The target is a cyanobacterial acylphosphatase (Cyanobacteriota/Melainabacteria group).

Target sequence: MAKAILLIKGRVQGVGYRWSTREKADALGLRGWVRNLKDGSVEACALGDRAVVEALIDWCKEGPAHADVSSVEVSWADSQEAESGSELSAARFEIR

Starting nanobody, numbered sequentially along the chain: QVQLQESGGGLVQSGGSLRLSCAASRNISSFNLIGWYRQAPGNQRELVASILSSGRTYYVDSVKGRFTISRDIAENTVYLQMNSLNPEDTAVYYCKGIIITSDGVSHYWGKGTQVTVSS

Predicted structure:
Amino acid sequence: MAKAILLIKGRVQGVGYRWSTREKADALGLRGWVRNLKDGSVEACALGDRAVVEALIDWCKEGPAHADVSSVEVSWADSQEAESGSELSAARFEIR
Amino acid sequence: QVQLQESGGGLVQSGGSLRLSCAASRNISSFNLIGWYRQAPGNQRELVASILSSGRTYYVDSVKGRFTISRDIAENTVYLQMNSLNPEDTAVYYCKGIIITSDGVSHYWGKGTQVTVSS
């Protein structure tokens, strides 16, 4: 069980990024959420098997077809934070 | 049509070694993740080891130092070298692949191969 917080910069709002991230993460069986930030970036939280979370992160570097991703900054939570996170209570990956 | 075929399972005495192979029907570089899962009787299927398209590997704590995942891109095969086996490693081992495309996420499972470690 691993938890990552992603900060995604570039032309990433208004291009279906949040919807695409939710769909991919949900199909991967990951928990978490994705949201737009005021500065035009996208923030996401992904929780699940470490390798599967890494696969989502790799996809986020590309994003949906109309996105122009300039960077994906990744912060990993420790195992205790990952197992106690409120993201586990949601039935599927959320858009916030 | 994507297929994954496991081989290399069998019966081995405690302390022994086996190498599992997972042959893919397409270029293994096209998989975002290929991994080995195992399921013992009465248990849930659990991750054992995985390798990302980048070559980065991950292991569950119970197999670290004993198992090694690797790949041969030219042979389209992923391997699991299992050393220092003990009876708790007895399970059906499954190869799993994940492909992420613009259209969605596809999951592929092999049929599994039995590994039995006798005491």
């Amino acid at each position: 069980m691993a938890k990552a917080i992603l900060l995604i910069k570039g032309r990433v709002q208004g291009v279906g990024y949040r919807w695409s991230t939710r769909e991919k993460a949900d199909a991967l069986g990951l928990r978490g959420w994705v949201r737009n930030l005021k500065d035009g970036s996208v923030e996401a939280c992904a929780l699940g098997d470490r390798a599967v979370v890494e696969a989502l992160i790799d996809w986020c570097k590309e994003g949906p077809a109309h996105a122009d991703v300039s960077s994906v900054e990744v912060s990993w939570a420790d195992s205790q934070e990952a197992e106690s996170g409120s993201e586990l209570s949601a039935a599927r990956f959320e858009i916030r | 049509q994507v297929q994954l075929q496991e081989s290399g399972g069998g019966l081995v005495q405690s302390g022994g070694s086996l190498r599992l192979s997972c042959a893919a029907s397409r270029n293994i570089s096209s998989f975002n993740l290929i991994g080995w899962y195992r399921q013992a009787p009465g248990n849930q299927r659990e991750l054992v080891a995985s390798i990302l398209s980048s070559g980065r590997t991950y292991y569950v704590d119970s197999v670290k130092g004993r198992f090694t995942i690797s790949r041969d891109i030219a042979e389209n095969t992923v391997y699991l070298q299992m050393n220092s086996l003990n009876p708790e490693d007895t399970a059906v081992y499954y190869c799993k692949g994940i492909i992420i495309t613009s259209d969605g996420v596809s999951h592929y499972w092999g049929k599994g191969t039995q590994v039995t470690v006798s005491s």

All structures and binding effects here were computed rather than measured, so however plausible they seem, they remain predictions.

The first variant was V105Y, in the binder's CDR3, where Val105 packed against the target's Lys24, Ala27 and Leu28. It was strongly disfavored by the calculation. No reliable binding pose emerged, probably because a tyrosine ring needs more room than this spot on the target helix offers.

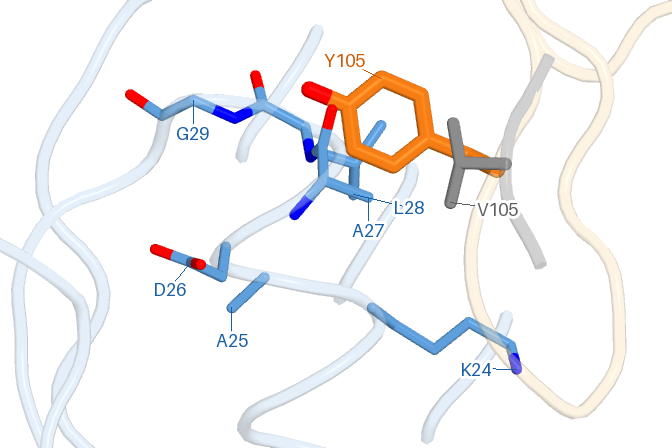
V105Y overlaid on the earlier pose near target Lys24, Ala27 and Leu28, with the old side chain gray, the new one orange and target residues blue. Each close-up shows one of several predicted models, with close polar atoms joined by dashes; the discussion ignores those that don't recur across predictions.

I100L altered the CDR3 isoleucine that lay against the target's Lys24, Leu28, Ala55 and Trp59. This variant was predicted to bind more weakly than the incumbent, still the starting design, and its placement was uncertain. Leucine is equally large and similarly greasy but branches farther from the backbone, so shape seems to matter in this patch.

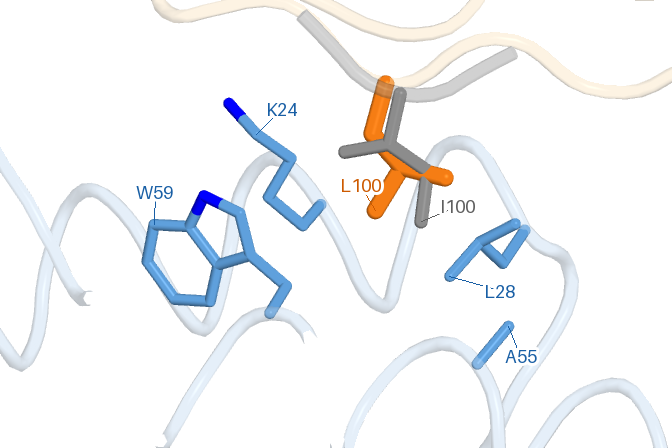
I100L beside target Lys24, Leu28, Ala55 and Trp59.

N32L changed a CDR1 asparagine that had no consistent contact with the target. Predicted binding was much weaker. With no dependable pose and no obvious contact to lose, the cause was unclear, though leucine may have crowded the nearby target helix or disturbed its own loop.

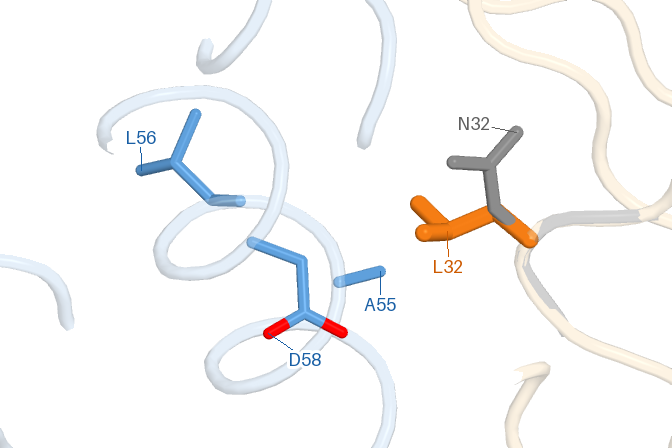
N32L overlaid on the earlier pose near target Ala55, Leu56 and Asp58.

I100D put aspartate in place of Ile100, the residue covering the target's Leu28 and Trp59 and their neighbors. The calculation disfavored it heavily and could not settle on a pose. Burying a carboxylate on a largely nonpolar surface means stripping away its water, a cost that the target's Lys24 apparently could not repay.

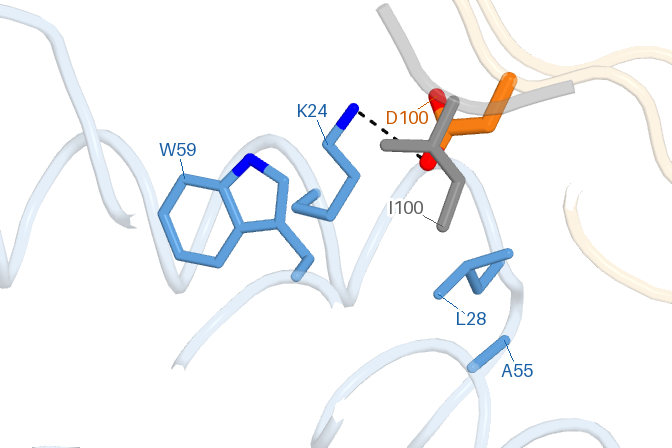
I100D with target Lys24, Leu28, Ala55 and Trp59.

In S102T, the edited CDR3 serine had a backbone hydrogen bond to the target's Lys24. Predicted binding was essentially unchanged, and the incumbent stayed. Thr102 made the same bond, as one might expect of a contact that runs through the main chain.

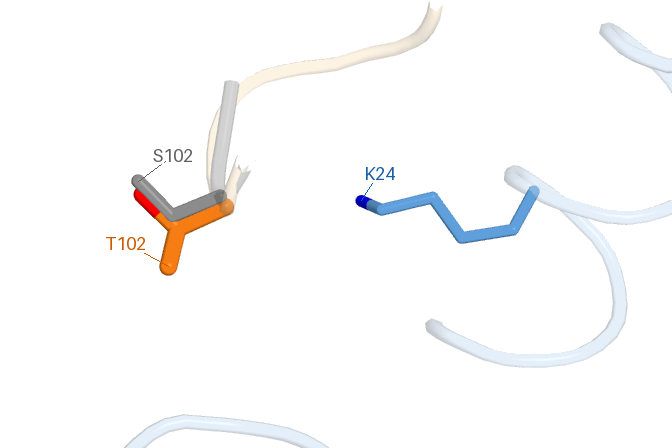
S102T next to target Lys24.

V105T replaced the valine resting on the target's Lys24, Ala27 and Leu28 with threonine. The variant was predicted to bind far more weakly, and no trustworthy pose was found. Threonine has nearly valine's shape, with a hydroxyl in place of a methyl. Taken with the tyrosine result, this suggested that the site needs a side chain both compact and nonpolar.

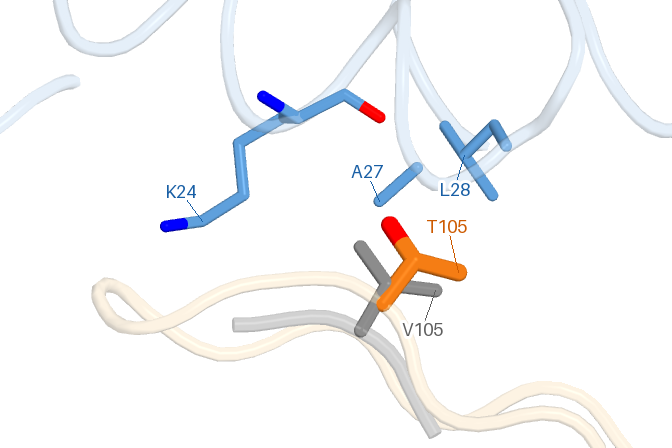
V105T overlaid on the earlier pose at target Lys24, Ala27 and Leu28.

Y58R was a CDR2 edit at a tyrosine that packed against the target's Arg50. The calculation neither favored nor disfavored it, so it was not kept. Arg58 packed against the target's Arg50 and Glu54 and formed a salt bridge with the latter. That also brought its positive charge close to Arg50, and attraction and repulsion may have canceled.

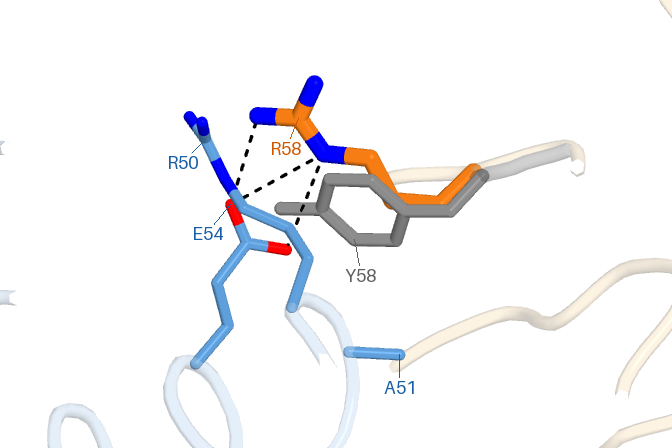
Y58R among target Arg50, Ala51 and Glu54.

Y58F removed only the hydroxyl from the same tyrosine lying on the target's Arg50. It came out about level with the incumbent in predicted binding, and tyrosine stayed. Phe58 touched the target's Arg50, Ala51 and Glu54. The hydroxyl therefore looked dispensable, and the broader packing brought no evident gain.

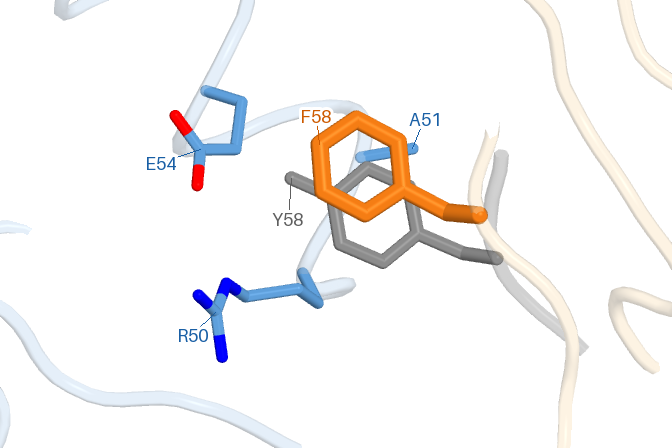
Y58F alongside target Arg50, Ala51 and Glu54.

L52K introduced lysine in CDR2, where Leu52 packed against the target's Glu54 and Ala55. The variant was predicted to bind more weakly, with no well-defined pose. A positive charge looks attractive near the target's Glu54 and Asp58, but leucine's nonpolar packing was probably worth more.

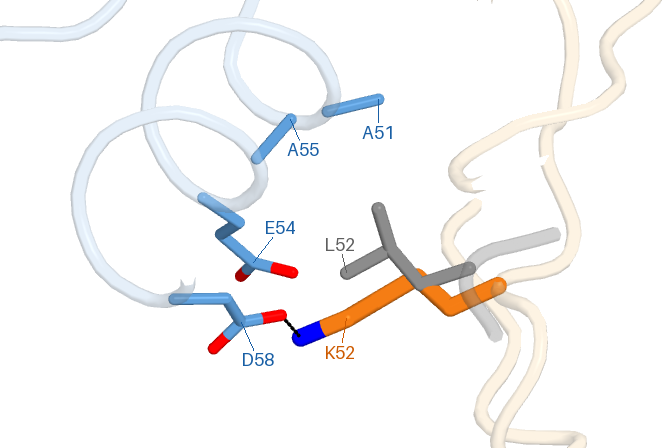
L52K near target Ala51, Glu54, Ala55 and Asp58.

L52R gave up the same leucine contacts with the target's Glu54 and Ala55, this time for arginine. It too was disfavored by the calculation and lacked a convincing pose. Both results suggested that a long, charged side chain fits poorly here, even with acidic residues nearby.

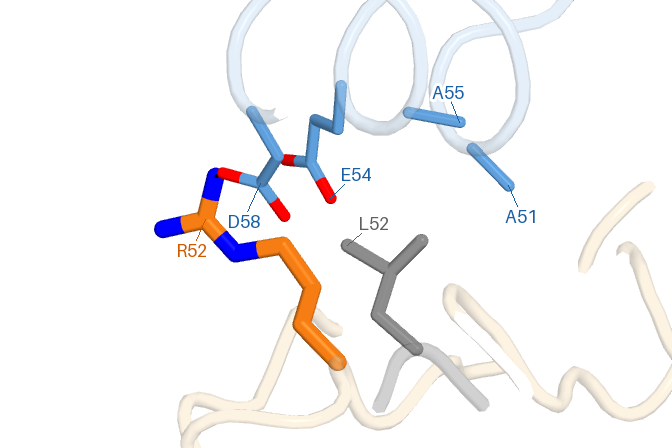
L52R near target Ala51, Glu54, Ala55 and Asp58.

I100T returned to the isoleucine seated on the target's Lys24, Leu28, Ala55 and Trp59. Predicted binding fell sharply, and the pose became unreliable. Threonine keeps isoleucine's branching but is smaller and polar. Since leucine had cost less than either threonine or aspartate, nonpolar bulk appeared to come first here, and exact shape second.

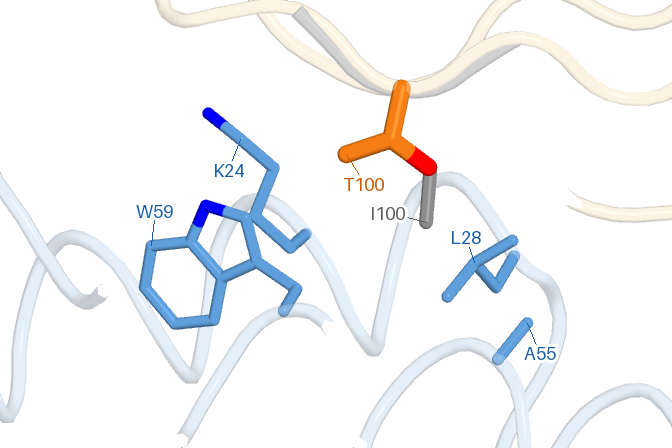
I100T overlaid on the earlier pose at target Lys24, Leu28, Ala55 and Trp59.

Y58K exchanged the tyrosine on the target's Arg50 for lysine. The calculation strongly disfavored the variant and gave it no clear placement. Charge alone could not explain this, because arginine had been tolerated. Tyrosine, phenylalanine and arginine all have a flat group that can lie against the target's arginine, so lysine may have brought repulsion without that compensating packing.

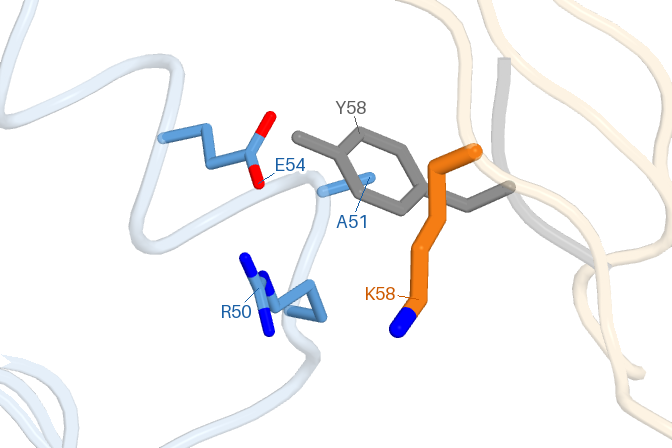
Y58K with target Arg50, Ala51 and Glu54.

I98G removed the CDR3 side chain that packed against the target's Leu28. Much weaker binding was predicted, without a credible pose. Glycine would both leave a gap in the nonpolar contact and loosen the base of the loop, and either effect could have been responsible.

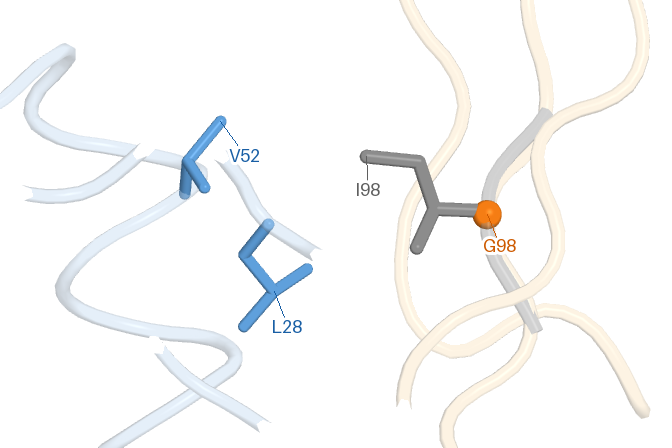
I98G overlaid on the earlier pose near target Leu28 and Val52.

N32T placed threonine at the CDR1 position where asparagine had made no lasting target contact. The variant was predicted to bind more tightly and became the incumbent. Thr32 packed against the target's Ala55, and the surrounding contacts shifted. The binder's Leu33 gained contact with Ala55 while Leu52 lost it, and framework residues Tyr37 and Leu47 reached the target's Asp49 and Ala51, respectively. A short, branched side chain probably fitted where leucine had not, letting the nanobody settle a little differently.

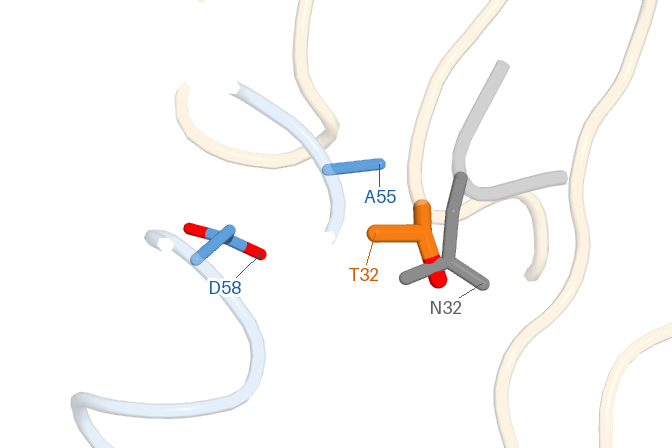
N32T beside target Ala55 and Asp58.

S53R, made on top of N32T, changed a CDR2 serine that only grazed the target's Asp58. The calculation favored it, and it was carried forward. Arg53 formed a salt bridge with Asp58, while the binder's Ile98 picked up contact with the target's Ala55 and Leu33 lost it. Unlike arginine at position 52, this one sacrificed almost no packing, which likely made the charge pair a net gain.

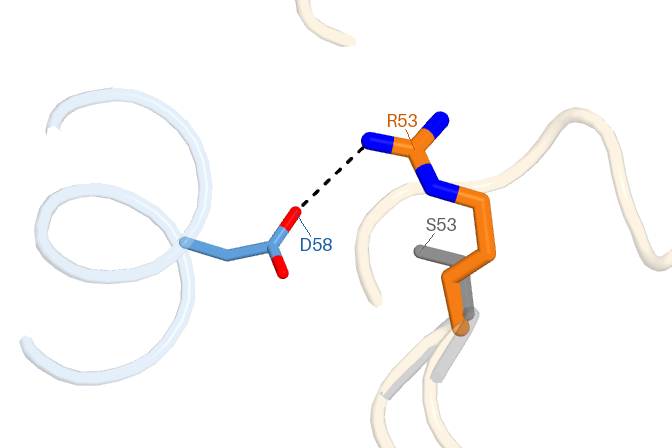
S53R next to target Asp58.

H107L was added to the incumbent carrying N32T+S53R. In CDR3, His107 hydrogen-bonded to the backbone of the target's Ala27 and packed against Leu28. Tighter binding was predicted, and the edit was kept. Leu107 only brushed Ala27 and Leu28, so the contacts did not explain the gain, though the lost hydrogen bond was evidently not essential.

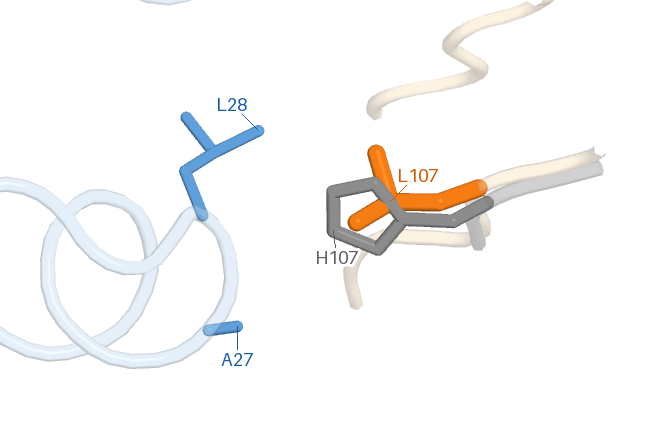
H107L near target Ala27 and Leu28.

The best design overall was N32T+S53R+H107L, which had a confidently modelled interface and was predicted to bind far more tightly than the starting nanobody.

Final sequence: QVQLQESGGGLVQSGGSLRLSCAASRNISSFTLIGWYRQAPGNQRELVASILRSGRTYYVDSVKGRFTISRDIAENTVYLQMNSLNPEDTAVYYCKGIIITSDGVSLYWGKGTQVTVSS

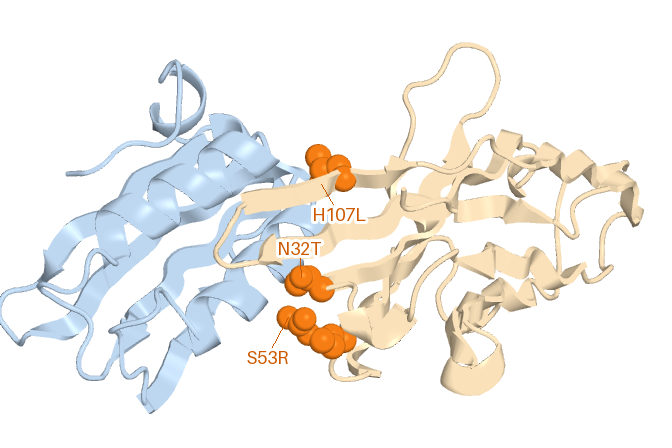
The whole final complex, with the target pale blue, the binder pale orange and the side chains that differ from the start as orange spheres.

On this target, the predictions favored closely fitted nonpolar side chains over the helical surface around Leu28, Ala55 and Trp59. The binder's CDR3 supplied them with isoleucine at 100, valine at 105 and isoleucine at 98, which ended up against the target's Val52 and Ala55. The backbone of binder residues 101 and 102 held the target's Lys24, with serine or threonine acceptable at 102. Compact threonine was preferred at binder position 32, and leucine over histidine at 107.

Toward the target's charged residues, the predictions favored arginine at binder position 53 to pair with Asp58, leucine at 52 for packing, and a flat side chain at 58 against Arg50. The binder's Arg56 paired with the target's Glu54, and Leu33, Tyr37 and Leu47 covered the stretch from Asp49 to Ala51, although these binder positions were never varied.

The edits to avoid, by these calculations, were polar residues or even leucine at 100, bulk or polarity at 105, glycine at 98, leucine at 32, positive charge at 52 and lysine at 58. Added charge paid off only where it reached a partner without displacing useful packing.